# Interface edits in an antibody Fv against a DUF551 protein

The target is a DUF551 domain-containing protein from Novosphingobium sp. ES2-1, possibly represented here by a single domain. Its site consists mostly of loops, which mix acidic and hydrophobic side chains, along with a few strand residues.

Target sequence: MTTDWKPISTAPKNEAGEFLGPTILIYYQADGLPWPAYWGPSSDSRIDGAWMCADDDAGEFRTEDVTHWMPLPPAPTPQEARHD

Starting Fv: VH: EVQLQQSGPVLVKPGASVKISCKASGYSFTTYIMHWVRQSNGKSLEWIGRILPQLGSTSYKHNFKDKASLTVDKSSSTAYMELHSLTSEDSAVYYCARQRYAYWGQGTTLTVSS VL: QAVVTQESALTTSPGETVTLTCRSSTGAVTTSNFANWVQEKPDHLFTGLIAGTHPVGPGVPARFSGSLIGDKAALTITGAQTEDEAIYFCALAYNKVWVFGGGTKLTVL

Backbone model:
Amino acid sequence: MTTDWKPISTAPKNEAGEFLGPTILIYYQADGLPWPAYWGPSSDSRIDGAWMCADDDAGEFRTEDVTHWMPLPPAPTPQEARHD
Amino acid sequence: EVQLQQSGPVLVKPGASVKISCKASGYSFTTYIMHWVRQSNGKSLEWIGRILPQLGSTSYKHNFKDKASLTVDKSSSTAYMELHSLTSEDSAVYYCARQRYAYWGQGTTLTVSS
Amino acid sequence: QAVVTQESALTTSPGETVTLTCRSSTGAVTTSNFANWVQEKPDHLFTGLIAGTHPVGPGVPARFSGSLIGDKAALTITGAQTEDEAIYFCALAYNKVWVFGGGTKLTVL
């Protein structure tokens, strides 16, 4: 399977009846790094929501710096781990 | 509709281990954080730890690192907490709670009695 | 270790506005502590209410709101109802660790 980054505008934000979304992998251009994140309530009450860091439940990403996403991959299978 | 169904009450002797389950339904289990929290009689809530099921990644409060082990079974959408080396101080009601504490299980009463 | 402190009890009346507070022993509560508010009703019925300043889901009544007031996190109930009689807990995050307050018993007479 190819792993393609998708525009953040296509990212899942919340499931029906929810304000909180599933954890995905986002690309944060301010860091140049991917991060696990979910859509959640922003600390700024004037906007609908923000990308929240799943590794640190308290972290909030700046909206303009979240550019792409992909599904969160599962952990590697230990039996299939490569040796180098 | 999101539901978190926990296993029934447990009575054990000191030194035992127990495994409490939390079966999730109504949402995509693997991509939402699951927290574990306990409430001792007459005390506030204590956060124990959390797991992100897709990755199996965990975090624990320091005093629970050797007490609790968090796991999941993705195929059954079930989270587990194993508690080790139980003492009477571990008697409490234990809860699973989904990401940002939005939904809670009904609680599992653990009684450790000699 | 951080200690999170809440009023032990408050009394209000139906239709009144009441504010519950949540204080950190480490200093002012900021947005980096990501206050969460949870309601406990009789028989250990826990329901999430507020994450930061927003409801956690669409089932949370609009009368509940979260804010920072001075050095504390606050839960405001605008137009309290008799069914709001409950225990309210706040939780604050500190470097990937969560600490719950002692809970506030709200009585609605």
């Amino acid at each position: 399977m190819t792993t393609d980054w998708k525009p953040i505008s296509t990212a899942p934000k919340n499931e029906a009846g929810e304000f909180l979304g599933p954890t995905i992998l986002i690309y944060y251009q301010a860091d140049g790094l991917p991060w696990p994140a979910y859509w959640g309530p922003s600390s700024d009450s004037r906007i609908d929501g923000a990308w929240m860091c799943a590794d640190d439940d308290a972290g909030e990403f700046r909206t303009e710096d979240v550019t792409h996403w992909m599904p969160l991959p599962p952990a590697p299978t230990p039996q299939e781990a490569r040796h180098d | 509709e999101v539901q978190l169904q926990q296993s029934g009450p447990v009575l054990v002797k000191p030194g035992a281990s127990v495994k409490i389950s939390c079966k999730a339904s109504g949402y995509s289990f693997t991509t939402y954080i699951m927290h574990w929290v306990r409430q001792s009689n007459g005390k506030s809530l204590e956060w124990i730890g959390r797991i992100l099921p897709q990755l199996g990644s965990t975090s624990y409060k320091h005093n629970f690192k050797d007490k609790a082990s968090l796991t999941v079974d993705k195929s059954s959408s079930t989270a587990y907490m194993e508690l080790h080396s139980l003492t009477s101080e571990d008697s409490a009601v234990y809860y699973c709670a989904r990401q940002r504490y939005a939904y809670w299980g009904q609680g599992t009463t653990l009684t450790v009695s000699s | 270790q951080a200690v999170v402190t809440q009023e032990s009890a408050l009394t209000t009346s139906p239709g009144e506005t009441v504010t519950l507070t949540c204080r950190s022993s480490t200093g002012a509560v900021t947005t980096s502590n990501f206050a969460n508010w949870v309601q406990e009703k009789p028989d250990h019925l826990f329901t999430g209410l507020i994450a930061g300043t927003h409801p956690v889901g669409p089932g949370v009544p609009a009368r509940f709101s979260g804010s920072l007031i001075g050095d504390k996190a606050a839960l405001t109930i605008t137009g309290a109802q008799t069914e709001d009689e409950a225990i309210y807990f706040c939780a604050l995050a500190y470097n990937k660790v969560w600490v719950f307050g002692g809970g506030t018993k709200l009585t609605v007479l």

All structures and changes in binding are predicted, not measured. Numbering is sequential along each chain rather than following an antibody scheme. Each variant is made from the current lead, the best design so far, and its edits carry forward only if it becomes the lead.

## The heavy-chain loops and neighbouring light-chain contacts

For the variant with heavy-chain Y27R, Y32N and L52M, binding probably stays about the same. Heavy-chain Tyr32 rests against target Glu15, Gly21 and Pro22 and hydrogen-bonds to the Leu20 backbone, whereas the shorter asparagine only grazes this loop. Heavy-chain position 52 trades target Thr23 for Ala54, and position 27 stays peripheral. New hydrogen bonds from heavy-chain Gln99 to the target backbone may offset the losses.

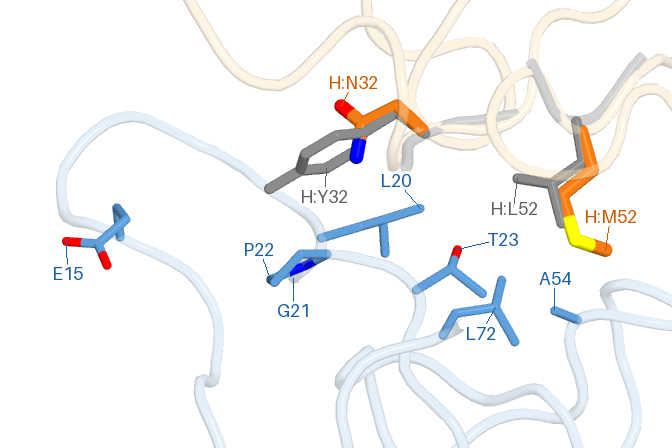
Heavy-chain Y32N and L52M near target Pro22, Thr23 and Ala54, with old side chains gray, new ones orange and target residues blue. In every panel, a dashed line is a polar contact in that particular model; only those that persist from model to model count as bonds in the text.

Heavy-chain L52V and A102P with light-chain P55I may render the binder far less potent. The original residues meet target Thr23, Leu20 (marginally) and Phe19, respectively. No reliable complex emerges, though adding one proline and removing another could alter loop shape.

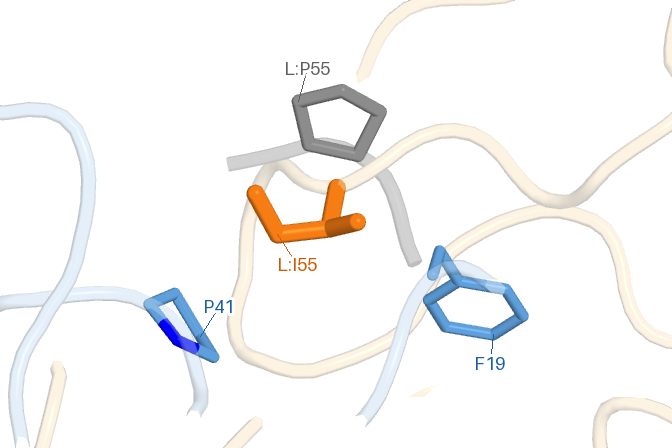
Light-chain P55I beside target Phe19 and Pro41.

With heavy-chain R50Y and light-chain F34Y, the Fv is expected to bind less strongly. In the current lead, heavy-chain Arg50 hydrogen-bonds to the target Asp55 backbone, and light-chain Phe34 lies against target Met52, Ala58 and Gly59. The variant's placement is uncertain, but losing a positive charge beside an acidic loop is a plausible cost.

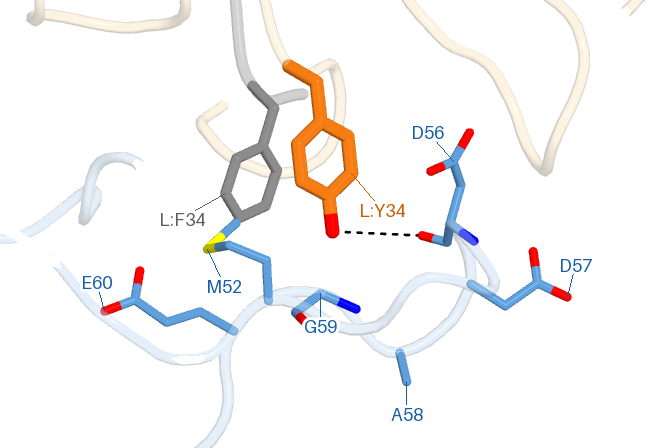
Light-chain F34Y with target Met52 and Asp56 to Glu60.

Light-chain T31D, V56I and A93L increase predicted affinity, and this variant becomes the current lead. Light-chain Leu93 reaches target Asp56 and Ala58, where alanine makes no lasting contact. Light-chain Ile56 settles against target Leu20, which valine only brushes, while light-chain position 31 keeps its contact with target Ser43. The larger aliphatic groups may fill spare room, although no edit is tested alone.

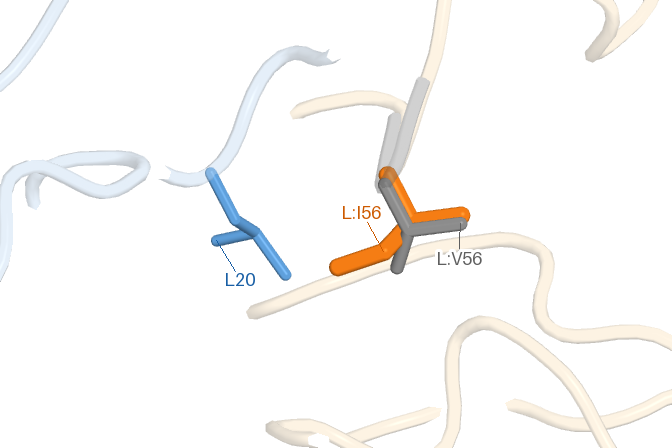
Light-chain V56I beside target Leu20.

## CDR-H3 and light-chain CDR-L1

Heavy-chain Y32T and Q99M send predicted affinity sharply down. The original tyrosine and glutamine hydrogen-bond to the target backbone at Leu20 and Gly21, respectively. Threonine has less reach and methionine lacks a side-chain donor, so both bonds may be lost, but there is no dependable structure to confirm this.

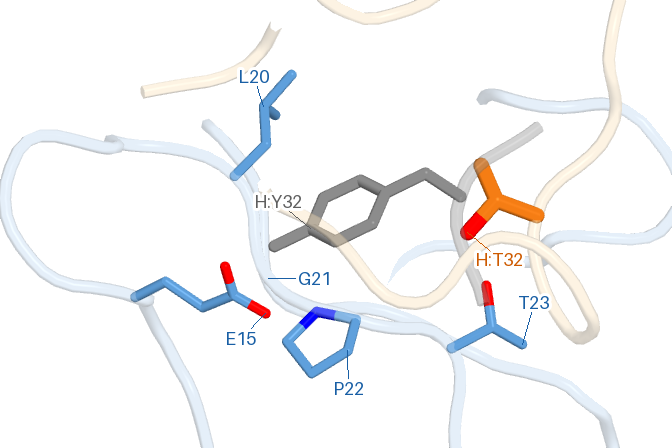
Heavy-chain Y32T, laid onto the earlier design's pose, near target Glu15 and Leu20 to Thr23.

For the variant with heavy-chain S28T and R100L and light-chain F34L, binding probably deteriorates. Heavy-chain Thr28 preserves the hydrogen bond to target Glu15, while heavy-chain Leu100 keeps target Leu20 but gives up Tyr38. Light-chain Leu34 loses the ring's packing against target Met52 and Ala58 and only skims Tyr38 and Pro41. Sparser packing may explain the decline.

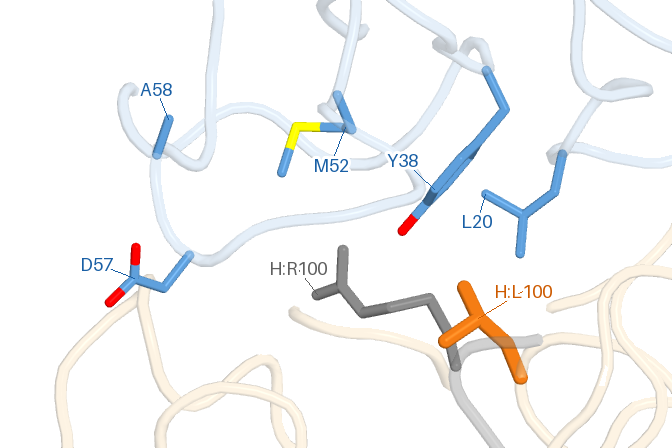
Heavy-chain R100L among target Leu20, Tyr38 and Met52.

Heavy-chain L52I with light-chain F34Y may leave the binder about as potent as the current lead. Heavy-chain position 52 shifts from target Thr23 to Ala54. Light-chain Tyr34 retains target Met52, exchanges Ala58 for Gly59 and Glu60, and hydrogen-bonds to the Glu60 backbone. Its apparent tolerance here points to heavy-chain R50Y as the likelier liability in the earlier pairing.

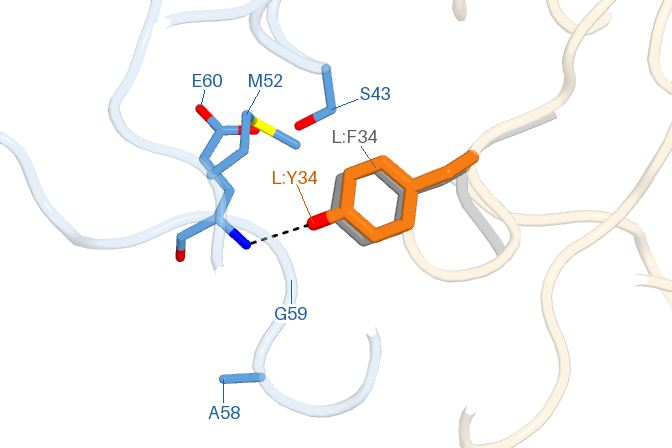
Light-chain F34Y with target Met52, Gly59 and Glu60.

Given heavy-chain Q99W and light-chain F34M and W98R, the Fv is expected to bind much less strongly. Heavy-chain Gln99 ordinarily engages target Gly21 and Tyr38, light-chain Phe34 covers target Met52 and Ala58, and light-chain Trp98 grazes target Asp56. Crowding in CDR-H3 or the loss of light-chain rings could be responsible, but the complex is too uncertain to tell.

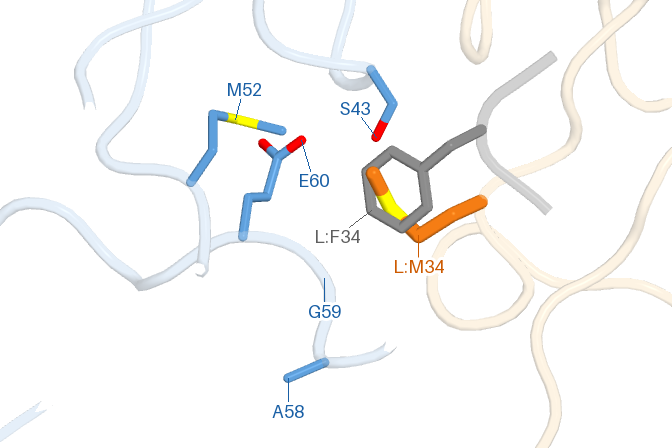
Light-chain F34M near target Ser43, Met52 and Ala58.

## Contacts along the target loops

Heavy-chain Y27V and T31R with light-chain K96T greatly decrease predicted affinity. In the current lead, heavy-chain Tyr27 is peripheral, heavy-chain Thr31 lies against target Pro22 and hydrogen-bonds through its backbone to Thr23, and light-chain Lys96 forms a salt bridge with target Asp55. Threonine cannot keep that bridge, and arginine may disturb the backbone pairing, though the variant has no well-defined binding mode.

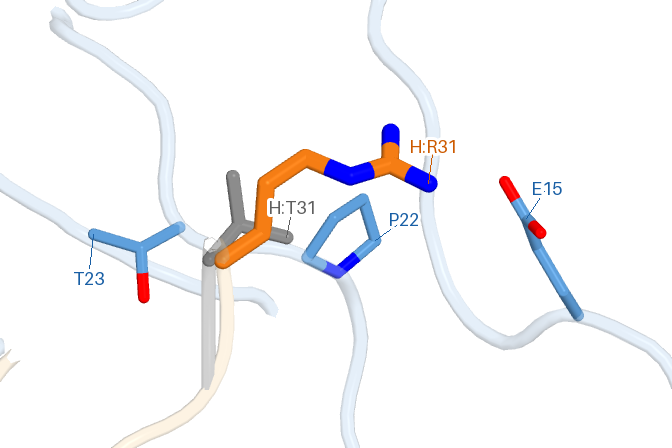
Heavy-chain T31R near target Glu15, Pro22 and Thr23.

With light-chain D31Q, F34W and P55L, computed affinity falls steeply. The replaced aspartate contacts target Ser43, the phenylalanine Met52 and Ala58, and the proline Phe19. The new contacts cannot be assigned, leaving an oversized indole or a loosened CDR-L2 as possibilities.

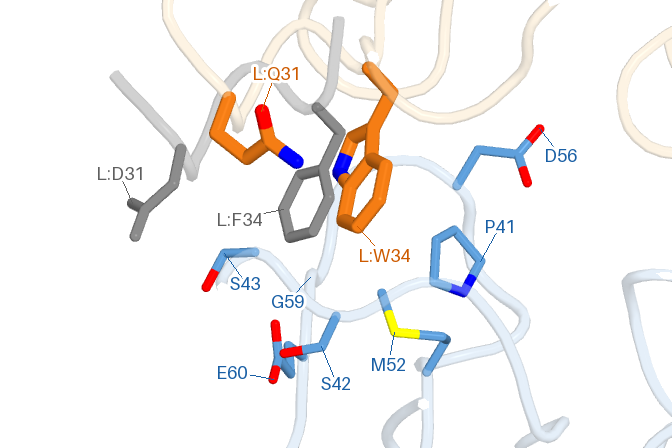
Light-chain F34W and D31Q near target Pro41, Ser43 and Met52.

For the variant with heavy-chain L55E and light-chain P55Q, binding probably deteriorates severely. The original side chains make nonpolar contacts with target Leu72 and Phe19, respectively. Charged or polar replacements would plausibly suit these partners poorly, although no trustworthy pose is available.

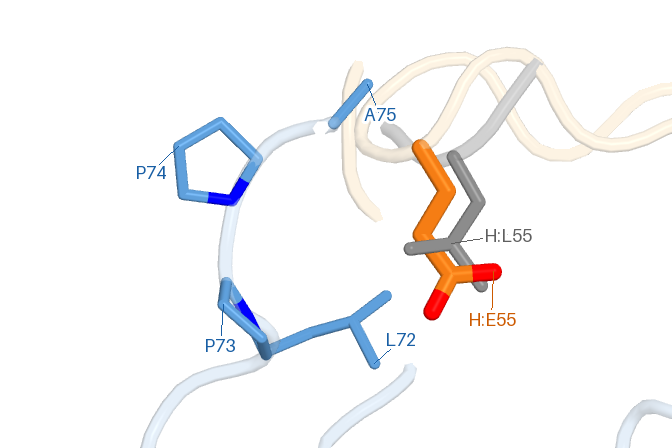
Heavy-chain L55E beside target Leu72 to Ala75.

## The CDR-H2, CDR-H1 and CDR-L1 surfaces

Heavy-chain G56E and R100L with light-chain F34Y may render the binder more potent, and this variant becomes the current lead. Heavy-chain Glu56 reaches target Ala75, where glycine has no steady partner, and heavy-chain Leu100 keeps target Leu20 while exchanging Tyr38 for Pro41. Light-chain Tyr34 retains target Met52, adds packing with Pro41 and Ser43, and hydrogen-bonds to the Pro41 backbone. Both R100L and F34Y appear earlier without a gain, so the benefit may come from their meeting around target Pro41, from G56E, or from both.

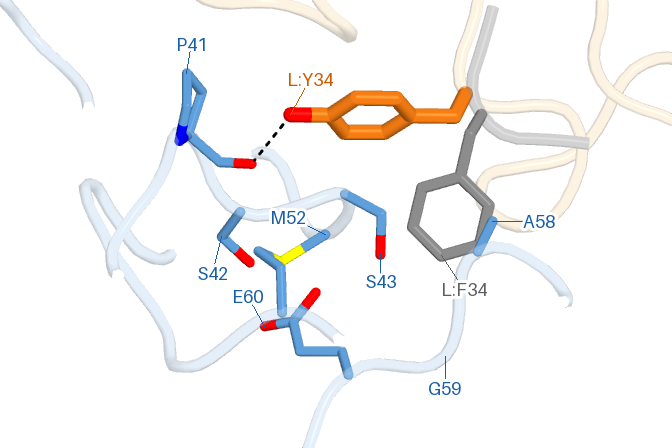
Light-chain F34Y with target Pro41, Ser43 and Met52.

If edited by heavy-chain Y27L and light-chain Y34I, the Fv is predicted to bind less strongly. Heavy-chain position 27, previously marginal, now contacts target Glu18, which loses its salt bridge with heavy-chain Arg98. Light-chain Ile34 scarcely reaches target Met52 and cannot supply the hydrogen bond to Pro41. Either loss could outweigh the new contacts.

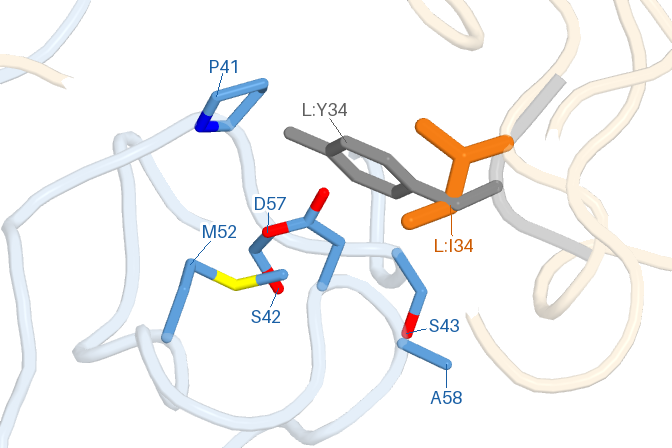
Light-chain Y34I near target Pro41, Ser43 and Met52.

Heavy-chain S28G and L52K with light-chain N95E greatly decrease modelled affinity. Glycine removes the hydroxyl that bonds to target Glu15, lysine puts a charge where leucine meets target Thr23, and glutamate replaces an asparagine at the edge of target Asp57. Charge burial or repulsion may contribute, but the variant cannot be placed reliably.

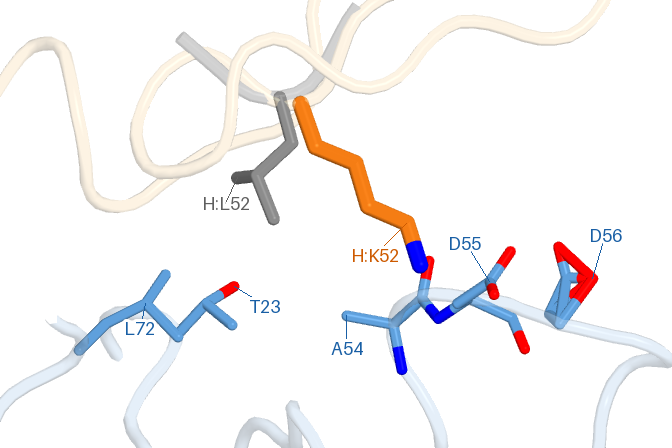
Heavy-chain L52K, laid onto the earlier design's pose, near target Thr23, Ala54 and Asp55.

With heavy-chain T31D and L52I, predicted affinity goes up, and both edits enter the current lead. Heavy-chain Asp31 preserves threonine's contacts with target Pro22 and Thr23, while heavy-chain position 52 moves from target Thr23 to Ala54. Elsewhere, heavy-chain Arg50 gains a salt bridge with target Asp57, and heavy-chain Leu100 and Ala102 meet target Phe19. The benefit may therefore reflect a wider resettling of the interface.

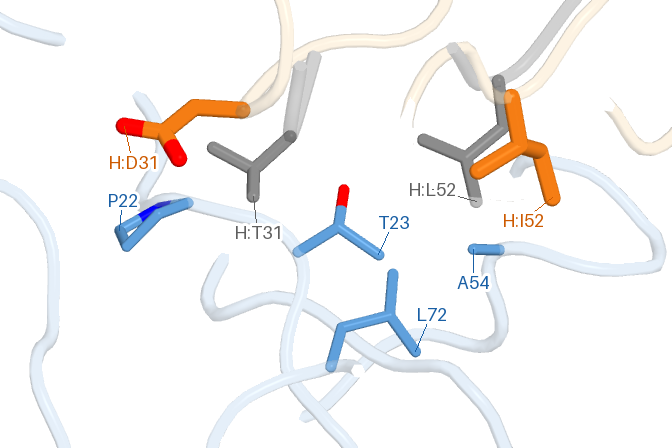
Heavy-chain T31D and L52I with target Pro22, Thr23 and Ala54.

## Acidic contacts and adjacent packing

For the variant with heavy-chain D31A and H35D and light-chain W98F, binding probably deteriorates greatly. Heavy-chain Ala31 keeps the contacts with target Pro22 and Thr23. Light-chain Phe98, however, loses tryptophan's hydrogen bond and packing with target Asp57, and heavy-chain Arg50 loses its salt bridges to target Asp55 and Asp57. Heavy-chain Asp35 makes no stable contact and may repel this acidic loop, which histidine lightly touches.

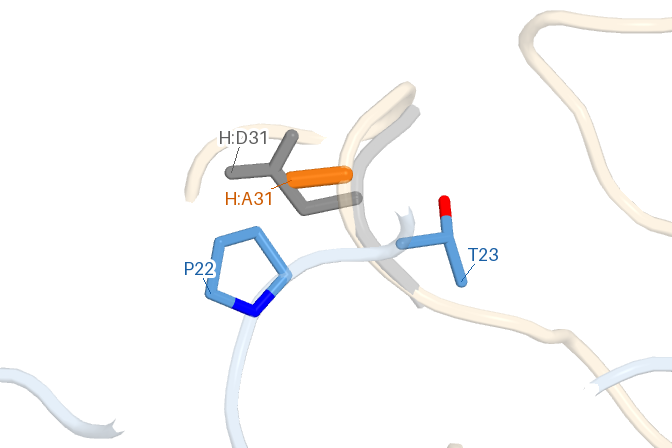
Heavy-chain D31A beside target Pro22 and Thr23.

Heavy-chain R98L with light-chain Y34R and I56V may render the binder less potent. Heavy-chain Leu98 forfeits the salt bridge to target Glu18. Light-chain Arg34 keeps target Met52 but loses Ser43, Ala58 and the bond to Pro41, while light-chain Val56 draws back from target Phe19. Each edit sheds contact, so all may contribute.

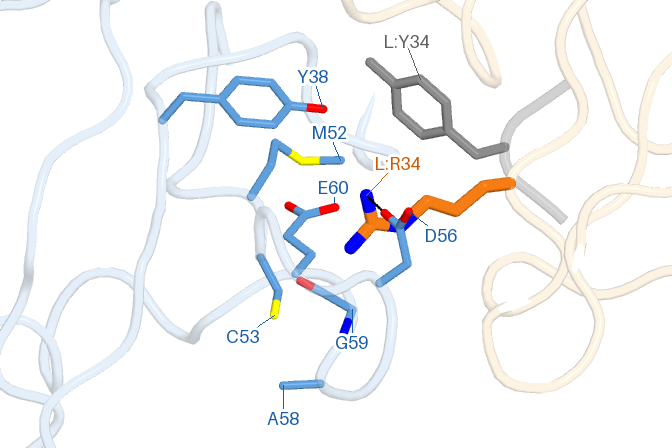
Light-chain Y34R near target Tyr38, Met52 and Ala58.

With heavy-chain L100I and light-chain T53L, the Fv is expected to bind less strongly. Heavy-chain Ile100 touches target Phe19, Leu20 and Pro41, as leucine does. Light-chain Leu53 stays against target Ser45 but loses threonine's hydrogen bond to its backbone, and the bridge from heavy-chain Arg50 to target Asp57 also disappears. These polar losses offer the likeliest explanation.

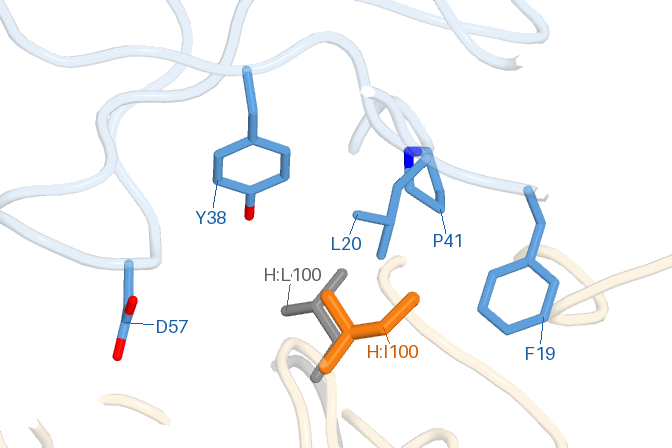
Heavy-chain L100I among target Phe19, Leu20 and Pro41.

## The whole interface

The best design overall carries heavy-chain T31D, L52I, G56E and R100L with light-chain T31D, F34Y, V56I and A93L. It is predicted to bind far better than the starting Fv, and its interface is modelled with confidence.

Final Fv: VH: EVQLQQSGPVLVKPGASVKISCKASGYSFTDYIMHWVRQSNGKSLEWIGRIIPQLESTSYKHNFKDKASLTVDKSSSTAYMELHSLTSEDSAVYYCARQLYAYWGQGTTLTVSS VL: QAVVTQESALTTSPGETVTLTCRSSTGAVTDSNYANWVQEKPDHLFTGLIAGTHPIGPGVPARFSGSLIGDKAALTITGAQTEDEAIYFCALLYNKVWVFGGGTKLTVL

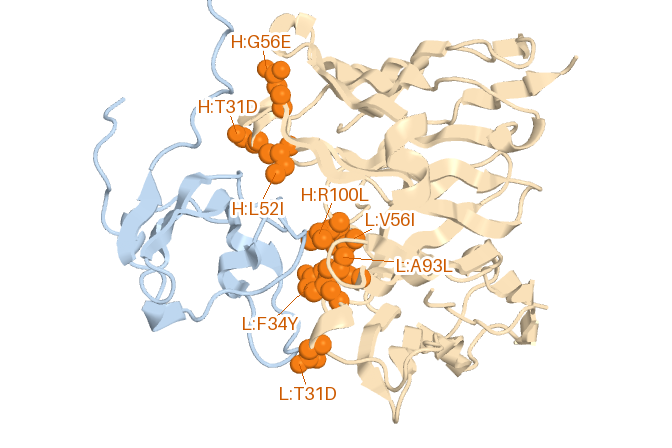
The final complex, with the target pale blue, the binder pale orange and side chains that differ from the start as orange spheres.

The predictions favor positive charges and hydrogen-bond donors facing the target's acids: heavy-chain Arg50 and light-chain Lys96 and Trp98 at target Asp55 to Asp57, and heavy-chain Arg98 at target Glu18. They favor aliphatic packing from heavy-chain Leu100 and light-chain Ile56 around target Phe19, heavy-chain Ile52 at target Ala54, heavy-chain Leu55 at target Leu72, and light-chain Leu93 at target Ala58.

Exposed target backbone appears to want polar partners, supplied by heavy-chain Gln54, the backbone of heavy-chain Asp31, and light-chain Tyr34, Thr53 and His54. Tyrosine at light-chain position 34 offers both a ring and a hydroxyl, though it accompanies a gain only alongside heavy-chain Glu56 and Leu100.

Because the edits come in groups, these preferences remain inferences. On that basis, the predictions argue against nonaromatic residues or tryptophan at light-chain position 34, new acids near target Asp57, charges at heavy-chain positions 52 and 55, and replacement of light-chain Pro55 or heavy-chain Gln99.